A leucine on a helix of the target, a bacterial transglycosylase SLT domain-containing protein, offered a greasy patch for the first helix of a 65-residue minibinder. Every structure here was computed, and the effect of each substitution was read from the predicted complex rather than measured.

Target sequence: MENYYANECCRGRVHRIPCGGNIDTWIAEACRAAGLPNTEGWVRGYKTLCERESSYNPNAINTTDYNAHGATVRDGHPLNCSRGLAQCIPLTFAEYHAAGTSKSIYDPVANIAASMGYVRQKYHVSSNGSDLAAKVQQADPTRPPQGY

Starting binder: MLSRRERRALRNLIKIIGGPDFMSEEDVEAALRSLYEKIGSPLPFEEFARRVREAAREEYRRRHQ

Predicted starting complex, target first:
């Protein structure tokens, strides 16, 4: 899935998403916005999760799963489609939106930060993220993908 | 009377509208009309929409106390 925003990765030319440096920066900023430390647990877990959810494409949208319903909105898709790097659905984004981040669900930092708040609440992940991979299978590179 | 599914859909929409403003006014209007038609409300649309928007403002205020 190509990342139109940065269609050419800094190393790979004509690749789908920004090179690893961009995702590292976005996760670090999301941790700060969510009031969480930028730990290896959060970084490794969210690299795994975002790769699985969006292939690191901040403009990703899922139009084919059971969330793909509701009135067509301005991006041309049903309201309830999951969107962005961590594939937040609108309800999750609204409920867990991190203060000070963009209002756009497609914004890399806002999307990841909302997802972090969600997994903290739903899966009881500790603030330092050391148990993120253990508690959230989608964030665990040693286990198969599973929606979260 | 609303079904359980209809009540849940309404509550979710209130929370989305009351959250960060990622939807344009046109998007909000379309979502309100879609839900309105689905539930078959006895209210005029304008009154239904007014009540939902007020609930969304209350939701926003609760989150930002």
């Amino acid at each position: 899935m190509e990342n139109y925003y940065a269609n050419e990765c800094c190393r790979g030319r004509v690749h789908r998403i920004p090179c690893g440096g961009n995702i590292d920066t976005w996760i670090a900023e999301a941790c700060r916005a969510a009031g969480l430390p930028n730990t290896e647990g959060w970084v490794r877990g969210y690299k795994t999760l975002c790769e699985r959810e969006s292939s690191y494409n901040p403009n990703a949208i899922n139009t084919t799963d059971y969330n793909a319903h509701g009135a067509t909105v301005r991006d041309g898709h049903p309201l309830n489609c999951s969107r962005g790097l961590a594939q937040c659905i609108p309800l999750t984004f609204a409920e867990y939106h991190a203060a000070g981040t963009s209002k756009s669900i497609y914004d890399p930092v806002a999307n990841i930060a909302a997802s972090m708040g969600y997994v903290r609440q739903k899966y009881h992940v500790s603030s330092n993220g050391s148990d993120l991979a253990a508690k959230v299978q989608q964030a665990d590179p040693t286990r198969p993908p599973q929606g979260y | 009377m609303l079904s359980r599914r209809e009540r849940r859909a309404l509550r979710n929409l209130i929370k989305i509208i009351g959250g960060p403003d990622f939807m344009s006014e046109e998007d909000v209007e379309a979502a309100l009309r879609s839900l309105y038609e689905k539930i078959g409300s006895p209210l005029p649309f304008e009154e239904f929409a007014r009540r939902v928007r007020e609930a969304a403002r209350e939701e926003y205020r609760r989150r930002h106390q």

Below, residues numbered up to 65 are the binder's, and higher numbers are the target's. That leucine, Leu91, met Asn12, Lys15 and Ile16, with Lys15 also forming a salt bridge to Glu95. The binder's following loop lay across Leu79, Pro90, Phe93, Ala94, His97, Lys103 and Ile105, while Asp27 in helix 2 hydrogen-bonded to the backbone of Arg74. Each mutant was made from, and compared with, the best design so far, which I call the baseline.

The first mutant was Ser34→Asp, in helix 2, where serine only grazed the target's Ala71. It was predicted to boost binding greatly and became the baseline. Aspartate rested more fully against Ala71, although Phe22 lost hold of Pro90 and Ile105. The longer side chain may have reached this target loop better, but the contacts hardly explain so large a gain.

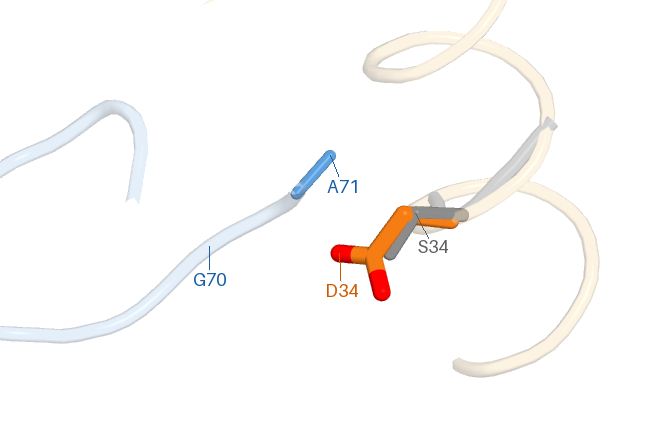
Ser34→Asp beside the target's Gly70 and Ala71, with the old side chain gray, the new one orange and target residues blue. Only one of the repeated predictions is pictured each time, with dashes for its possible hydrogen bonds; the description keeps to bonds found in a majority of the models.

Gly19→Leu put a side chain on a loop position with no consistent target contact. Predicted binding diminished sharply. The model could not place the binder reliably, perhaps because this loop, as it stood, needed glycine's backbone freedom.

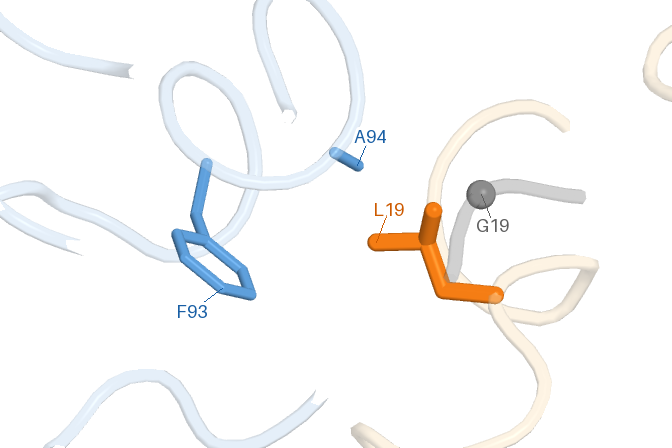
Gly19→Leu, laid onto the earlier design's pose, near the target's Phe93 and Ala94.

Ser24→Phe changed another loop residue without a lasting target contact. It was predicted to diminish binding greatly, and no dependable complex emerged. A serine just before a helix often caps it, so phenylalanine may have unsettled the start of helix 2.

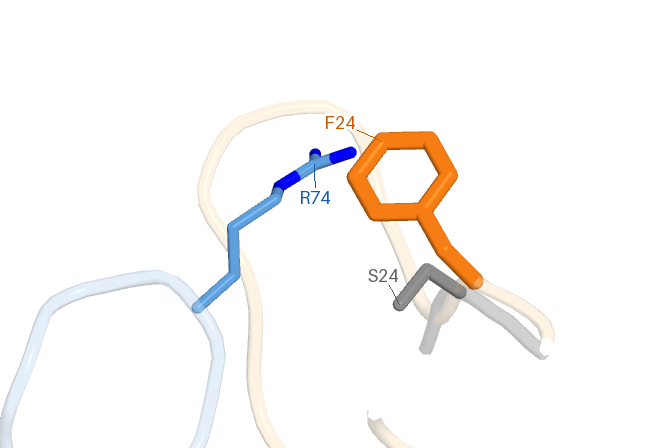
Ser24→Phe, overlaid on the earlier design's pose, near the target's Arg74.

Met23→Leu replaced a loop methionine that brushed the target's Leu79. This was predicted to boost binding, and it was carried forward. Leu23 nestled against Leu79, and neighbouring Phe22 gained contact with Phe93. The branched, less flexible side chain probably made a snugger hydrophobic fit.

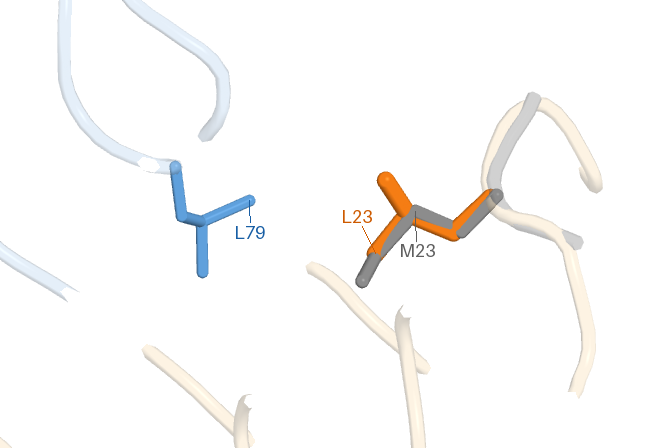
Met23→Leu next to the target's Leu79.

Next came Asp27→Asn with Asp34→Val. Asp27 had lain against Val73 and Arg74, bonding to the latter's backbone, and Asp34 against Ala71. The pair was predicted to diminish binding severely, leaving the binder's position uncertain. Both substitutions removed a negative charge, and valine suits helices rather poorly, so either could have been responsible.

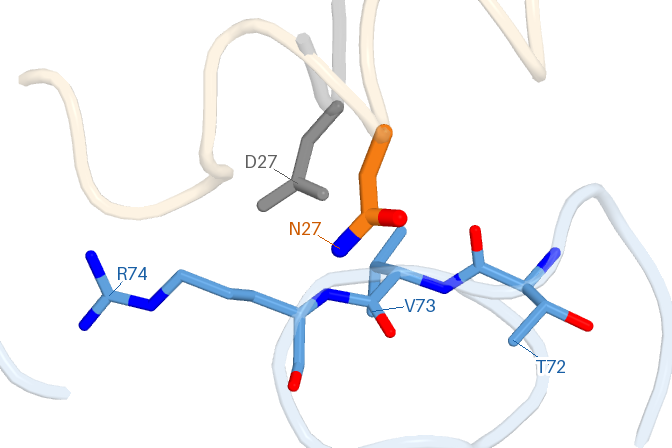
Asp27→Asn, laid onto the earlier design's pose, with the target's Thr72, Val73 and Arg74.

Asn12→Phe and Asp27→Ile made polar residues hydrophobic, one facing Leu91 and the other Val73 and Arg74. Predicted binding diminished steeply, with no trustworthy arrangement of the chains. Isoleucine's side chain cannot accept a hydrogen bond, and phenylalanine may have crowded Leu91, but their effects could not be separated.

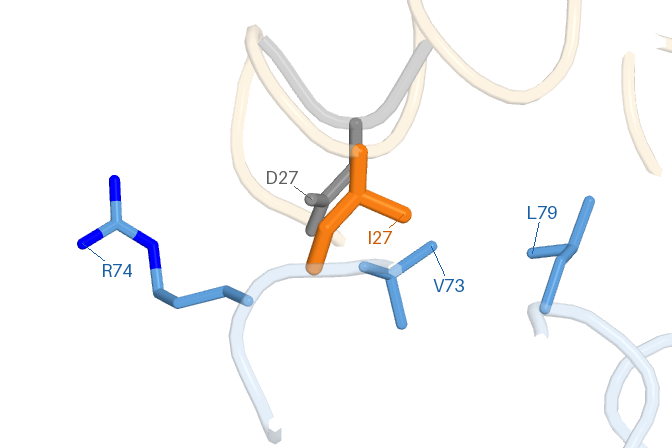
Asp27→Ile among the target's Val73, Arg74 and Leu79.

Asn12→Leu was paired with Leu23→Tyr, altering the residues that touched Leu91 and Leu79, respectively. The model predicted greatly diminished binding and found no settled placement. Tyrosine may have been too bulky for a spot that suited leucine, though the loss of Asn12 could equally have mattered.

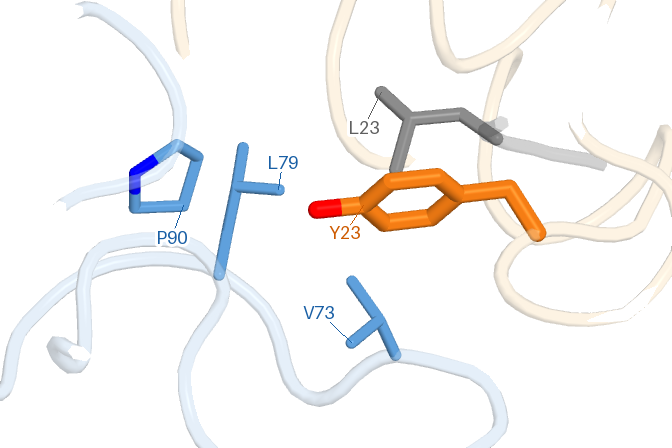
Leu23→Tyr near the target's Val73, Leu79 and Pro90.

Gly19→Leu was then tried on the baseline containing Leu23, where the glycine lightly touched Ala94. It was predicted to diminish binding by a wide margin. Leucine did reach Phe93, Ala94 and His97, and Phe22 gained Ile105, but Pro20 lost Ala94 and His97, and Phe22 lost Lys103. The new side chain seemed to displace its neighbours, trading away existing contacts for its own.

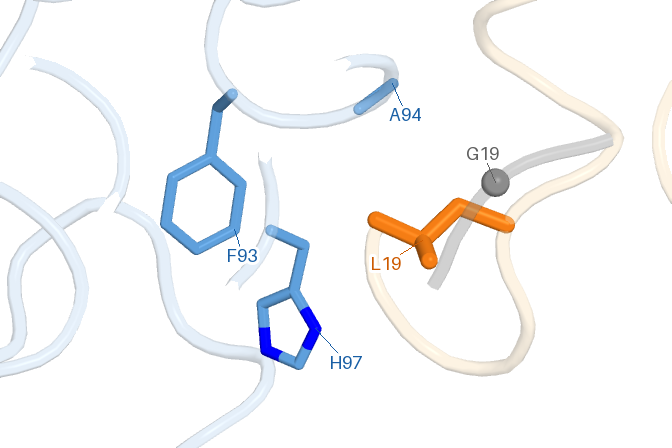
Gly19→Leu against the target's Phe93, Ala94 and His97.

Leu13→Ala in helix 1 came with Ala30→Glu in helix 2. The leucine had skimmed Leu79, and the alanine Ala71 and Thr72. Together they were predicted to diminish binding heavily, and the complex became poorly defined. Shrinking Leu13 might have loosened the binder's core, or glutamate might have lacked room beside the target loop.

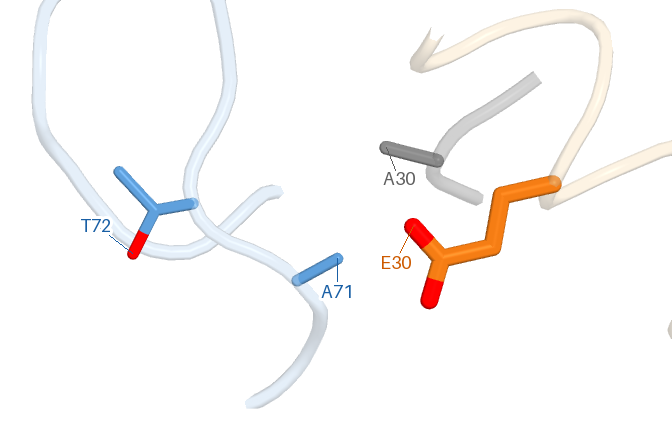
Ala30→Glu beside the target's Ala71 and Thr72.

Ala31→Met lengthened a helix 2 residue that made glancing contact with Ala71 and Leu79. Binding was predicted to diminish greatly. Methionine leaned on Leu79, but Leu23 lost that same partner and Asp27 no longer sat against Arg74. The extra bulk probably wedged the binder away from its established contacts.

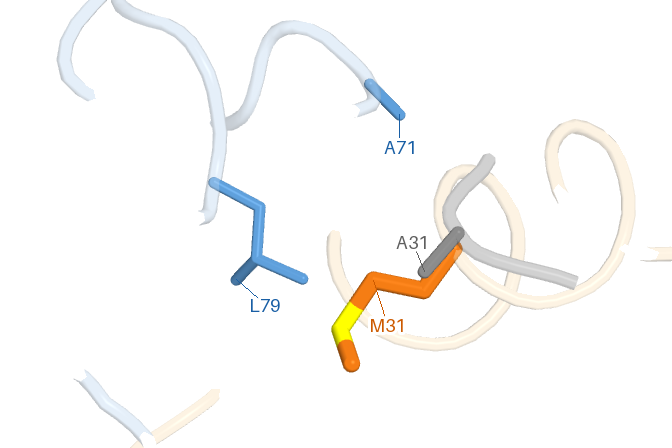
Ala31→Met near the target's Ala71 and Leu79.

The next mutant combined Gly19→Leu with Asp21→Gly, at loop positions that had grazed Ala94 and Lys103, respectively. It was predicted to boost binding greatly and became the new baseline. Leu19 spread across Phe93, Ala94, His97 and Lys103, while Gly21 remained only lightly in touch with Lys103. Pro20 gave up Ala94 and His97 but gained a backbone hydrogen bond to Lys103, and Phe22 swapped Lys103 for Ile105.

Leu19 alone had fared badly on the same baseline, so the substitution at 21 made the difference. Glycine there plausibly restored the flexibility lost at 19, letting the loop accommodate leucine. Asp21→Gly was never tested alone.

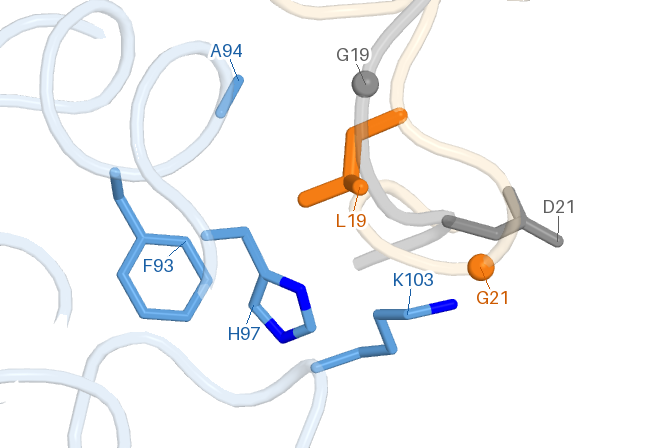
Gly19→Leu and Asp21→Gly with the target's Phe93, Ala94, His97 and Lys103.

Leu19→Thr altered the residue covering that patch from Phe93 to Lys103, and Lys38→Leu altered a helix 2 residue that brushed Gly70. Predicted binding diminished substantially. Thr19 kept only Ala94, and Leu38 had no regular partner. The shorter, more polar threonine was a likely cause, although it was not isolated.

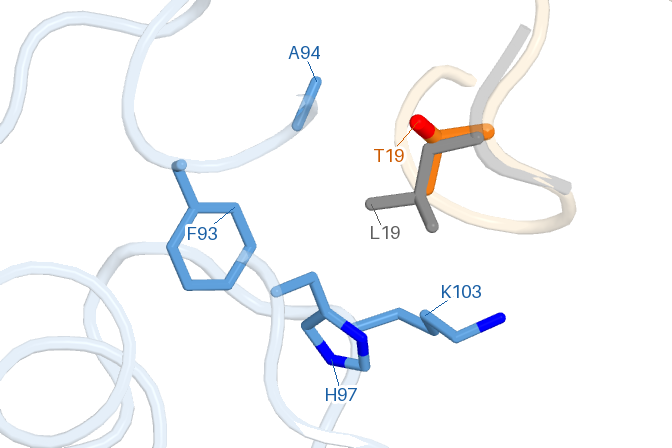
Leu19→Thr facing the target's Phe93, Ala94, His97 and Lys103.

Asn12→Tyr and Lys15→Arg changed residues on Leu91, the lysine also supplying the salt bridge to Glu95. This mutant was predicted to diminish binding markedly and could not be positioned with confidence. Arginine preserved the charge, so added bulk or altered geometry seemed likelier explanations, at either position.

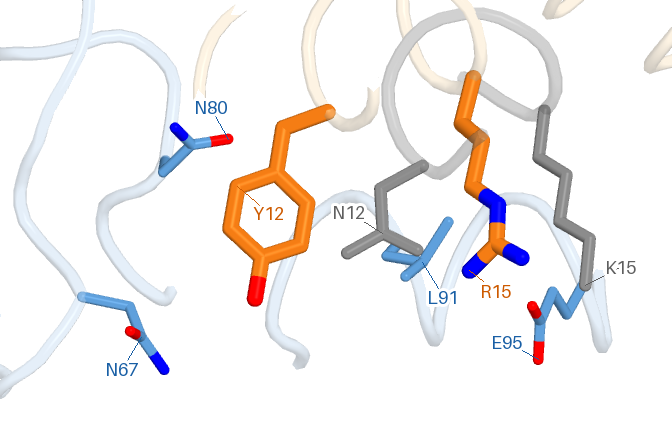
Asn12→Tyr and Lys15→Arg near the target's Asn67, Asn80, Leu91 and Glu95.

Phe22→Val exchanged the loop's aromatic ring, which sat against Pro90, Phe93, Ala94 and Ile105, for a small branched group. A large drop in binding was predicted, and no reliable complex formed in the model. Valine was hydrophobic but presumably too short to span that surface.

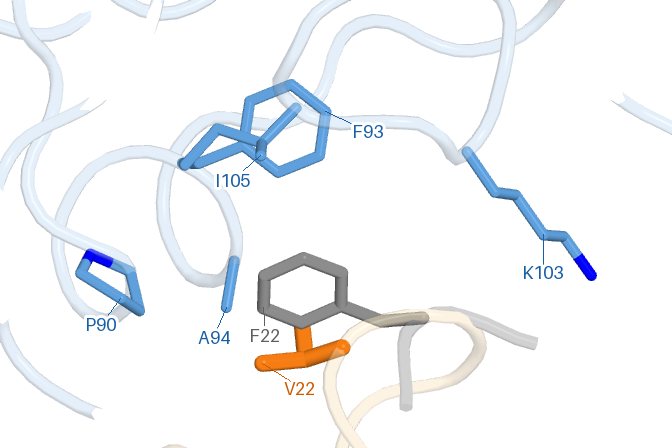
Phe22→Val with the target's Pro90, Phe93, Ala94, Lys103 and Ile105.

Pro20→Thr and Phe22→His changed the residue whose backbone bonded to Lys103 along with that same ring. They were predicted to diminish binding greatly. Thr20 lost the hydrogen bond and merely skimmed Phe93, Ala94 and Lys103, while His22 retained only Ile105. Even the unchanged Leu19 lost Phe93, His97 and Lys103, suggesting that the loop worked as a unit. Losing proline's rigidity or introducing a more polar ring could each have disturbed it.

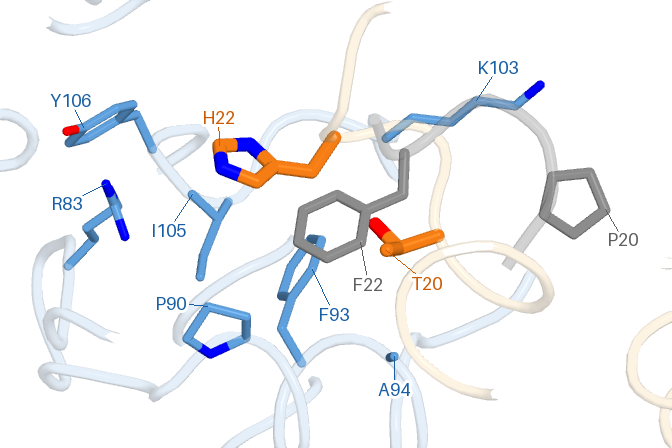
Pro20→Thr and Phe22→His near the target's Pro90, Phe93, Ala94, Lys103 and Ile105.

Phe22→Ser placed a small polar residue where the ring had met Pro90, Phe93, Ala94 and Ile105. Predicted binding diminished drastically, and the binder's placement was unclear. As with valine, the likely problem was a hydrophobic surface left uncovered.

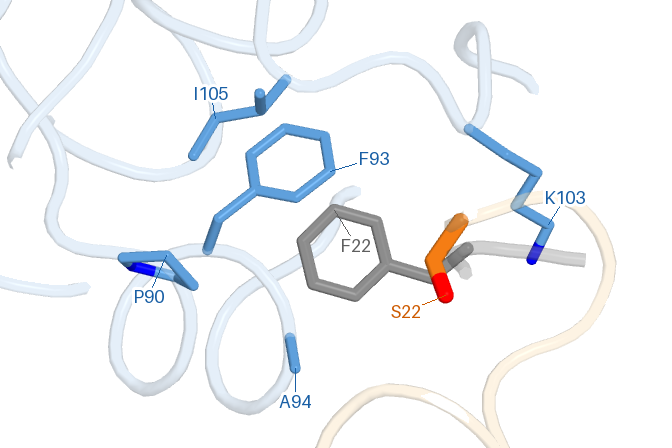
Phe22→Ser among the target's Pro90, Phe93, Ala94, Lys103 and Ile105.

Leu19→Ala trimmed the side chain lying over Phe93, Ala94, His97 and Lys103. It was predicted to diminish binding greatly. Alanine just brushed Ala94, and Phe22 moved toward His97 and Lys103, abandoning Pro90 and Ile105. With Gly21 present, leucine apparently both covered its own patch and kept the ring in place.

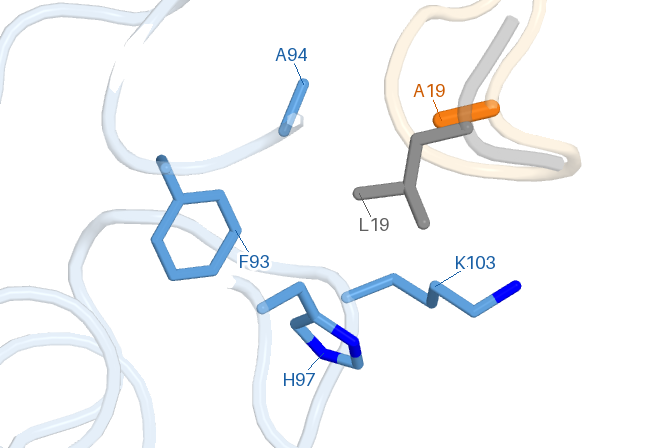
Leu19→Ala opposite the target's Phe93, Ala94, His97 and Lys103.

The best design overall carried Gly19→Leu, Asp21→Gly, Met23→Leu and Ser34→Asp. Its interface was modelled with confidence, and it was predicted to bind far better than the starting binder.

Final binder: MLSRRERRALRNLIKIIGLPGFLSEEDVEAALRDLYEKIGSPLPFEEFARRVREAAREEYRRRHQ

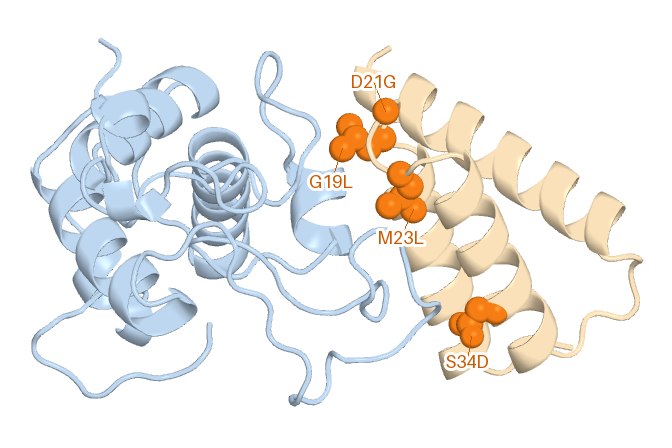
The whole final complex, with the target pale blue, the binder pale orange and side chains that differ from the start shown as orange spheres.

For this target, the predictions favored a closely fitted hydrophobic loop: leucine at 19 over Phe93, Ala94, His97 and Lys103, phenylalanine at 22 against Pro90, Phe93, Ala94 and Ile105, and leucine at 23 on Leu79. Leu19 paid off only with glycine at 21, a pairing that also brought Pro20's backbone bond to Lys103. In helix 2, they favored aspartate at 34 beside Ala71.

The best model also kept Asp27 on the backbone of Arg74, Asn12 and Ile16 on Leu91, and Lys15 paired with Glu95. Positions 12, 15 and 27 changed only in double mutants and 16 never did, so their individual requirements remained uncertain. The predictions argued against shrinking Leu19 or Phe22, adding bulk at 24 or 31, and gaining one contact at the expense of its neighbours.